The starting design was a 67-residue minibinder whose two helices lay across a largely loop-built surface of its target, the dihydroorotate dehydrogenase electron transfer subunit iron-sulphur cluster binding domain-containing protein from Chloroflexota.

Target sequence: MRAATGKIIVIQMENGGSRAAKIACPPRMIPAPGKYILARSPAESDSVVGWLLFPGGIPSPRPSSRQTTPPADSTSNFTAGPIPSTWRPGDSLNLRGPLGHGFRLPKNVRRLALVALGDTASRLLPLIPPALESGADIALFCEAPLHPRTHAPLPSIVEIHSLSDLPEIKSWPDFLALDLPLDALPTLRQTLGLGPHERLPCPAQALVWTPMPCGALADCGVCALPARRGGYKLACKDGPVFDLNDLEW

Starting binder sequence: GLSKTQIHFLELIEHFKGYHAGKLAKLRQKHEAGEISDEQYERKRANLYAAYDEAIDYLRRQVRAYR

Computed backbone of the complex, before any changes:
Amino acid sequence: MRAATGKIIVIQMENGGSRAAKIACPPRMIPAPGKYILARSPAESDSVVGWLLFPGGIPSPRPSSRQTTPPADSTSNFTAGPIPSTWRPGDSLNLRGPLGHGFRLPKNVRRLALVALGDTASRLLPLIPPALESGADIALFCEAPLHPRTHAPLPSIVEIHSLSDLPEIKSWPDFLALDLPLDALPTLRQTLGLGPHERLPCPAQALVWTPMPCGALADCGVCALPARRGGYKLACKDGPVFDLNDLEW
Amino acid sequence: GLSKTQIHFLELIEHFKGYHAGKLAKLRQKHEAGEISDEQYERKRANLYAAYDEAIDYLRRQVRAYR
Repeated sequence: MRAATGKIIVIQMENGGSRAAKIACPPRMIPAPGKYILARSPAESDSVVGWLLFPGGIPSPRPSSRQTTPPADSTSNFTAGPIPSTWRPGDSLNLRGPLGHGFRLPKNVRRLALVALGDTASRLLPLIPPALESGADIALFCEAPLHPRTHAPLPSIVEIHSLSDLPEIKSWPDFLALDLPLDALPTLRQTLGLGPHERLPCPAQALVWTPMPCGALADCGVCALPARRGGYKLACKDGPVFDLNDLEW
Repeated sequence: GLSKTQIHFLELIEHFKGYHAGKLAKLRQKHEAGEISDEQYERKRANLYAAYDEAIDYLRRQVRAYR
């Protein structure tokens, strides 16, 4: 686990009304999609749960491909959220991470469904550029309209559907990437249009959102969620992205 | 009756109450030792209670969701 200083460049509104920050930091601190970082202002440093920041939105296009990979000591940025209301542009942040286990999409995915069951699709959007580069067709299922000023516009070839369409087209994707609050798990079969014993038609990974009041130290247990084979998994340590077949749902 | 998962979340609520009490006690000790100002103490204390309320509300929702 790494530590570094970050700086808030700009704060933007996301879909669902939450706020995100563009954060300048060393490139090694930028989490892969579905991983996260823990961030604190210096005023919050020793007794407050740190804020868990997930990468979101579509990354800005890169300049010419003639450029080499930046040196490890350079500065880059990424958009992340949600953030507390007290943070301001220009604030310095103490960063720790990247933490957790992120999305791991197979290279051969041809029909990718992105399913946002919570209040934002933002954490799924970083999956879009690499999937398009691999030639996949992408459908995004969500209820909230995407706010154009907080993200780069979605590529026009990405189809956007209502969550209510999922049961009609559950056999179309060859991979599902989901983002959901834990309390959506007990009703997930209904959302997907699956019978009580029906198996998923394809592999699926889910980012399961839970609070982490201990600051992702695996100390308080609040992020526990039920495992399929009994017992519990901790979203902060074992996730937050899980193979959906490893969870009780 | 309560499901096994509901019982688990109820047990987590009780565990987290103890965790929060421990964090609050440590914060009071730092304040009494002069390691933090009155303003820092009140801000940090308020943050602990806000995080507590949110976590407890979250855990109670899980109990209801896993009927």

Helix 1 ran along target D219 to V222 and reached L182 and Y232. Helix 2 stretched from target D46 past V222 to D183, and the binder's tail met target P186. Nothing was measured experimentally; all structures and binding effects were computational predictions. Each step was compared with the parent sequence, meaning the best design up to that point.

Step 1 made the replacement Y58->V in helix 2, where tyrosine had rested against target T210, P211 and V222. Carrying it, the binder was predicted to attach less firmly. No reliable placement was obtained, but the short valine probably could not cover the same surface as a ring.

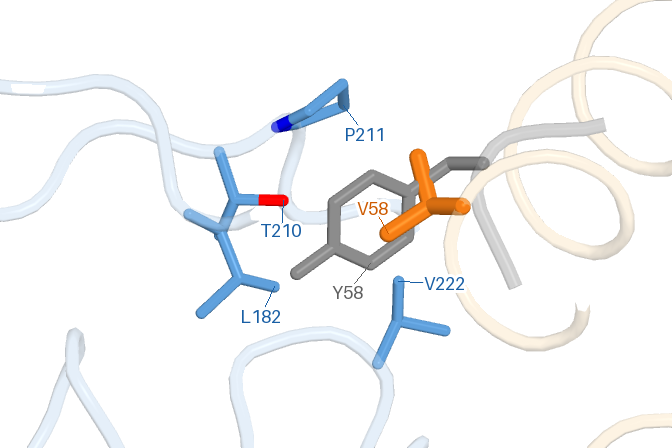
Y58->V beside target L182, T210, P211 and V222, with the old side chain gray, the new one orange and target residues blue. Only one of the repeated predictions is pictured each time, with dashes for its possible hydrogen bonds; the text counts only contacts that most of the models share.

Step 2 tested L12->Y/K44->M, replacing a leucine that contacted target G221 and a lysine salt-bridged to target D46. The variant's predicted affinity came out behind that of the parent sequence. Its position on the target was uncertain, leaving crowding by tyrosine and loss of the charge pair both plausible.

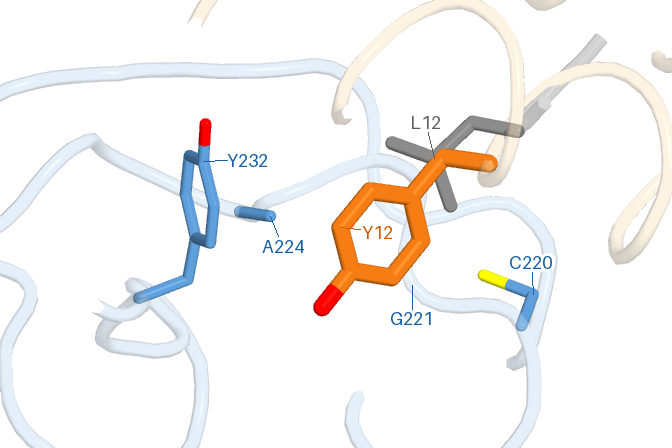
L12->Y near target C220, G221, A224 and Y232.

Step 3, F16->D/Y19->R, changed helix 1, where F16 had covered target P213, C220 and V222, and Y19 had met target D219 and C220. The pair was flagged by prediction as probably looser than the parent sequence. The complex could not be modelled with confidence. Burying aspartate against a nonpolar patch may have been costly, though its effect was not isolated.

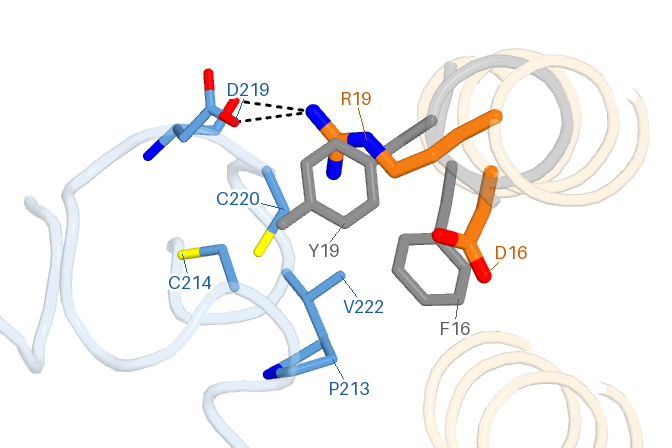
F16->D/Y19->R with target P213, C214, D219, C220 and V222.

Step 4 introduced Y66->V in the tail, where tyrosine had leaned on target P186. With it applied, contact with the target was expected to weaken. No dependable arrangement emerged; valine may have lacked the reach to hold the tail down.

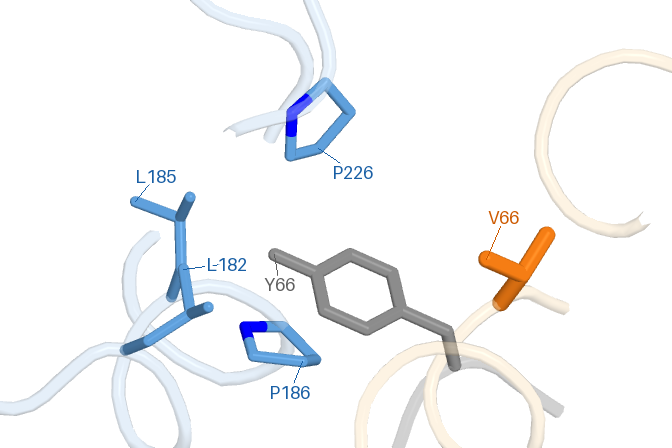
Y66->V near target L182, L185, P186 and P226.

Step 5 replaced the same tyrosine beside target P186, this time by Y66->W. The binder carrying tryptophan was predicted to attach far more firmly and became the parent sequence. W66 contacted target L182, L185, P186, P226 and E248, suggesting that the broad indole filled a mostly hydrophobic site that tyrosine and valine could not span.

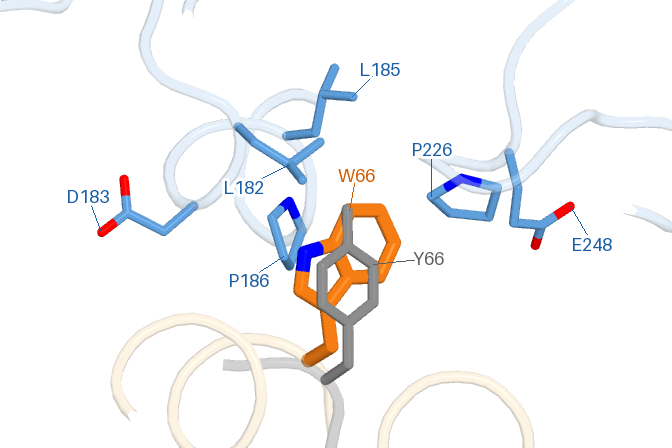
Y66->W among target L182, D183, L185, P186, P226 and E248.

Step 6 applied L59->Y to a helix 2 leucine that only grazed target V222. Computed affinity fell far behind that of the parent sequence. No trustworthy complex was available to explain this, although tyrosine might have been too bulky for the space.

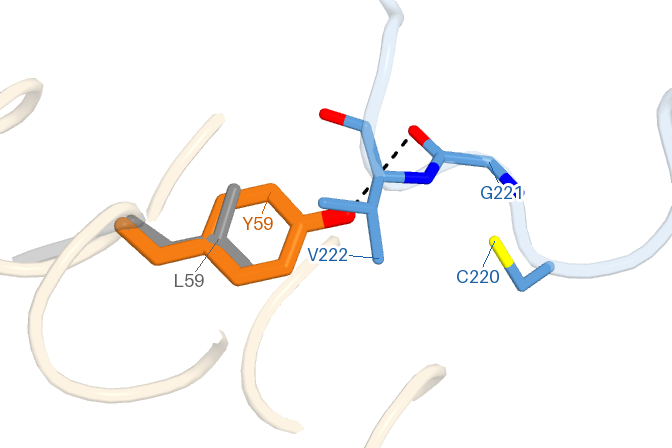
L59->Y beside target C220, G221 and V222.

Step 7, F9->V, removed a helix 1 ring that had lain against target L182. Prediction marked it as probably much looser than the parent sequence. V9 made no lasting target contact. Binder Y19 gained target C214 but lost a hydrogen bond to D219, and binder W66 lost target E248. The phenyl ring therefore seemed to help seat the wider interface.

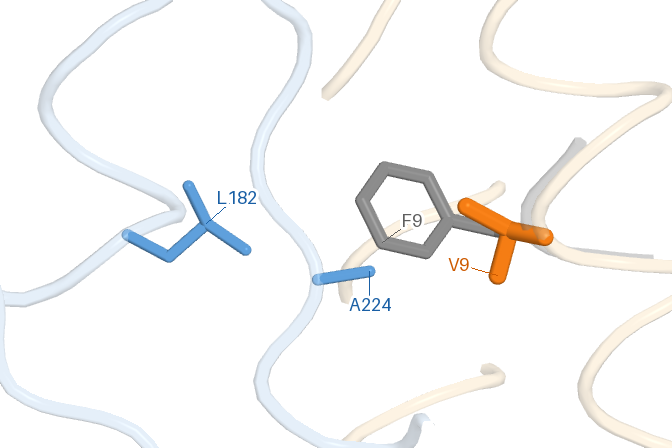
F9->V near target L182 and A224.

Step 8 combined K44->H/Y58->W, at a lysine touching target D46 and the tyrosine over target T210, P211 and V222. With both applied, binding was expected to weaken. H44 met target S45 and formed a backbone hydrogen bond with S47, while W58 kept the tyrosine's partners and added target L182 and W209. These broader contacts did not explain the decline.

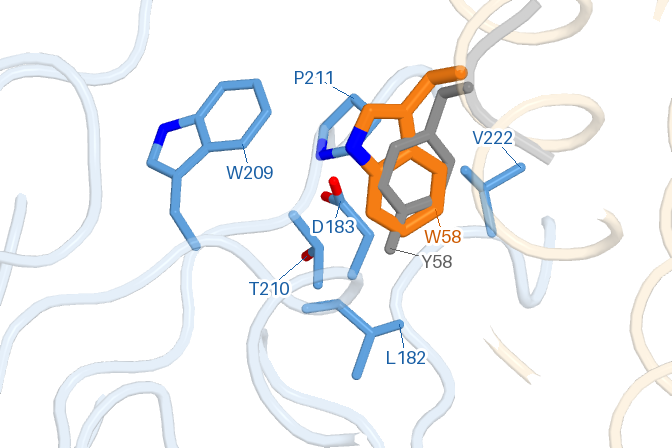
Y58->W with target L182, D183, W209, T210, P211 and V222.

Step 9 tested K4->L/Q62->H. K4 had brushed target Y232, while Q62 had contacted target L182 and D183 and hydrogen-bonded to the D183 backbone. Carrying both replacements, the binder was predicted to attach far less firmly. L4 found no stable partner, and H62 stayed against the same residues without the hydrogen bond. Helix 1 made some new contacts, but binder Y19 lost its bond to target D219, and binder A65 and W66 lost target D183 and L182, respectively. Removal of the glutamine amide was a plausible but unisolated cause.

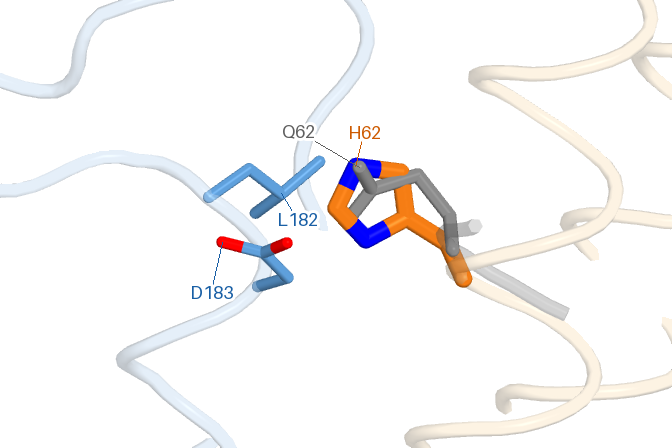
Q62->H beside target L182 and D183.

Step 10 made K23->L at a helix 1 position with no persistent target contact. Predicted affinity came out about even, and the parent sequence was kept. L23 skimmed target V48 while binder A55 lost target V222, suggesting that leucine at this edge added little.

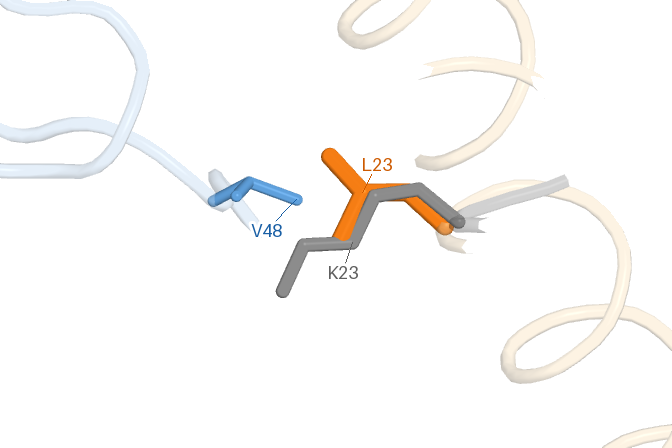
K23->L near target V48.

Step 11, L12->F/L59->A, enlarged the residue against target G221 and shortened the one grazing target V222. The model flagged the variant as probably much looser than the parent sequence. F12 reached both of those target residues, whereas A59 held no contact. Crowding at position 12 or a cavity at 59 could have been responsible.

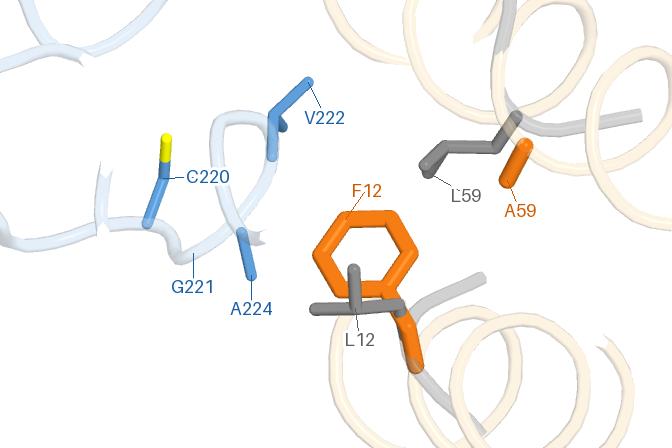
L12->F/L59->A with target C220, G221, V222 and A224.

Step 12 added a hydroxyl, through F16->Y, to the ring covering target P213, C220 and V222. Binding was expected to persist essentially unchanged, and the replacement was not retained. Y16 kept the same partners, implying that the shared ring did the work.

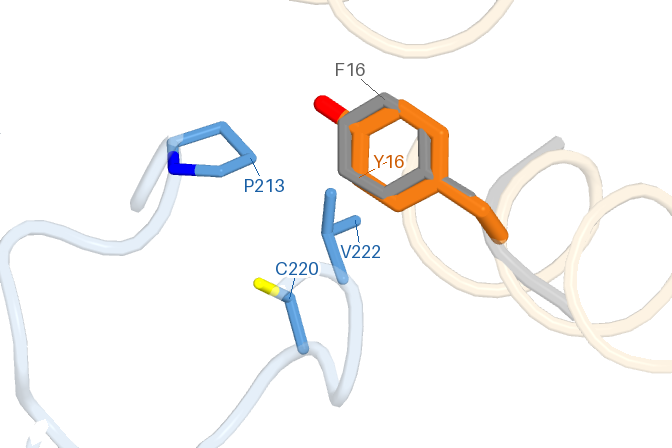
F16->Y against target P213, C220 and V222.

Step 13 introduced T5->H/K44->D. T5, early in helix 1, had lightly touched target P226 and Y232, and K44 had met target D46. Carrying the pair, the binder was predicted to attach more firmly, and it became the parent sequence. H5 lay against target P226 and E248 and hydrogen-bonded to Y232 and E248. D44 hydrogen-bonded to target S45 and contacted V48. Binder Y58 also gained target L182, and Q62 a further bond to target D183. Either new polar anchor, or both, may have supplied the benefit.

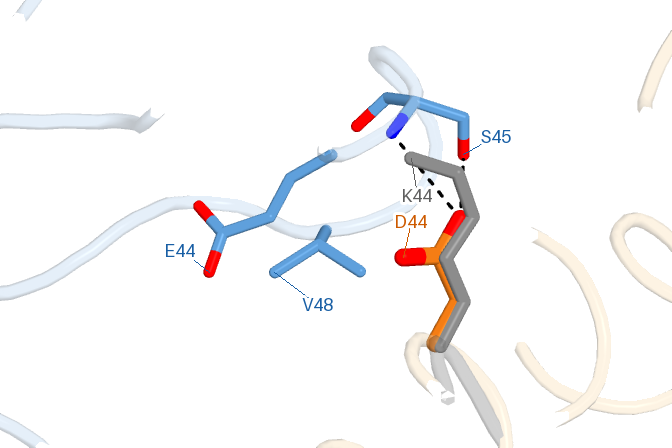
K44->D near target E44, S45 and V48, with the old binder laid onto the new pose.

Step 14 applied A65->N at the end of helix 2, where alanine had sat against target D183. Modelled affinity came out behind that of the parent sequence. N65 made only glancing contact with target D183 and P186, and binder Q62 lost its packing and backbone hydrogen bond with D183. The larger side chain apparently disturbed its neighbour.

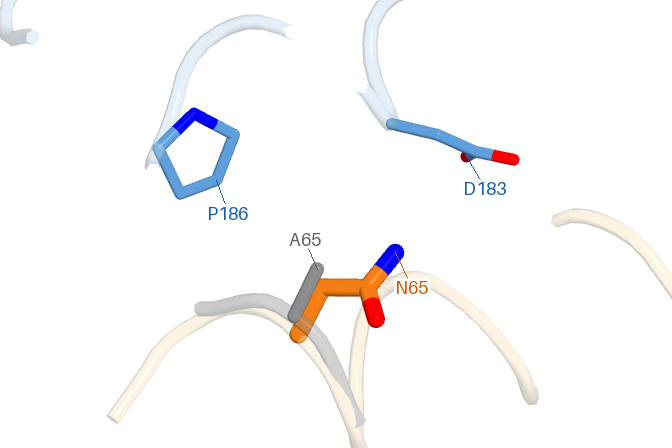
A65->N beside target D183 and P186.

Step 15 tested Y58->H, at a tyrosine that by then contacted target L182, T210, P211 and V222. Prediction flagged the variant as probably tighter, and it became the parent sequence. H58 remained against target L182, T210 and P211 and hydrogen-bonded to the V222 backbone. Binder H5 gained packing with target Y232, and R61 with target D183. The compact polar ring seemed to combine coverage that valine could not offer with a bond that the larger rings had not made.

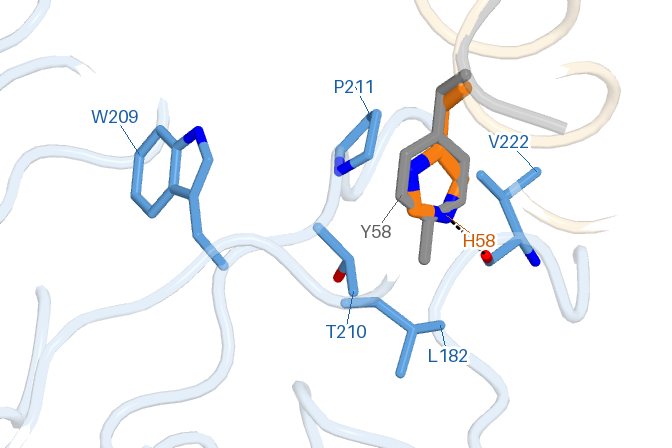
Y58->H among target L182, W209, T210, P211 and V222.

Step 16 made Y19->R alone, replacing a tyrosine that lay over target C214, D219 and C220 and hydrogen-bonded to D219. With it applied, contact with the target was expected to weaken. R19 formed a salt bridge with target D219 and kept C220, but not C214. Binder F16 lost target C220, and Q40 lost a bond to the target A43 backbone. The charge pair apparently did not repay the lost aromatic packing.

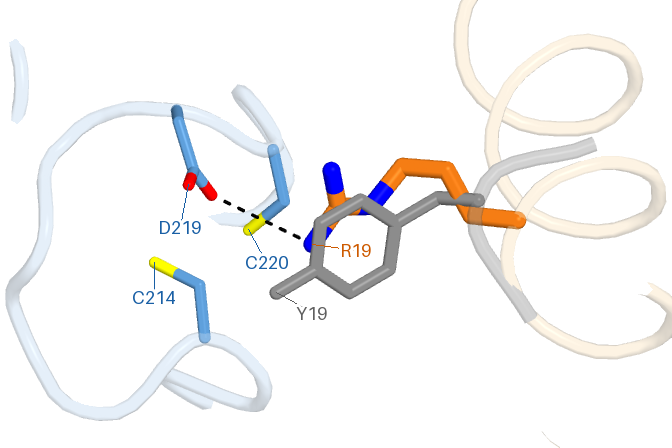
Y19->R with target C214, D219 and C220.

Step 17 combined D44->L/W66->Q. D44 had hydrogen-bonded to target S45 and touched V48, while W66 had occupied the site around target L185 and P186. Carrying both, the binder was predicted to attach far less firmly. L44 retained only target V48, and Q66 scarcely reached target P226. Binder H5, F9 and Y19 also lost interactions, despite small gains elsewhere in helix 1. Loss of the indole was a likely contributor, given step 5, but its share was not isolated.

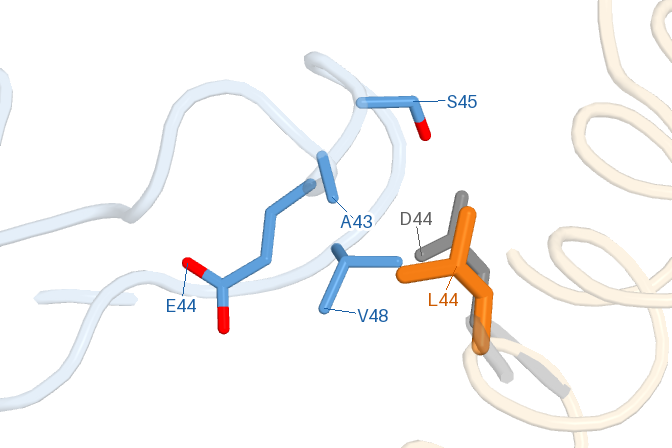
D44->L near target A43, E44, S45 and V48.

The best design overall was that of step 15, carrying T5->H/K44->D/Y58->H/Y66->W. It was predicted to bind far better than the starting design, with a confidently modelled interface.

Final binder sequence: GLSKHQIHFLELIEHFKGYHAGKLAKLRQKHEAGEISDEQYERDRANLYAAYDEAIDHLRRQVRAWR

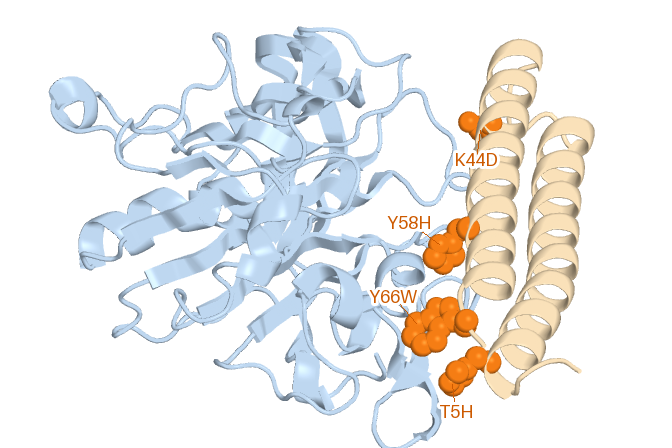
The final complex, with the target pale blue, the binder pale orange and side chains differing from the start as orange spheres.

Taken together, the predictions favored aromatic packing supported by well-placed hydrogen bonds. The clearest preferences were tryptophan at binder position 66, in the site lined by target L182, L185, P186 and P226, and phenylalanine at 9, against target L182. Along target P211 to V222, they favored histidine at binder position 58, tyrosine at 19, and either phenylalanine or tyrosine at 16. Beside target D183, a small residue suited position 65, apparently leaving binder Q62 free to bond to the backbone. Binder H5 and D44 were favored as a pair, for hydrogen bonds to target Y232, E248 and S45.

The predictions disfavored valine in place of the rings at 9, 58 and 66, arginine at 19, tyrosine at 59 and asparagine at 65. Aromatic residues at 12 and histidine at 62 also fared poorly, though only in combined replacements. Extra contacts or a new salt bridge did not by themselves ensure better predicted binding.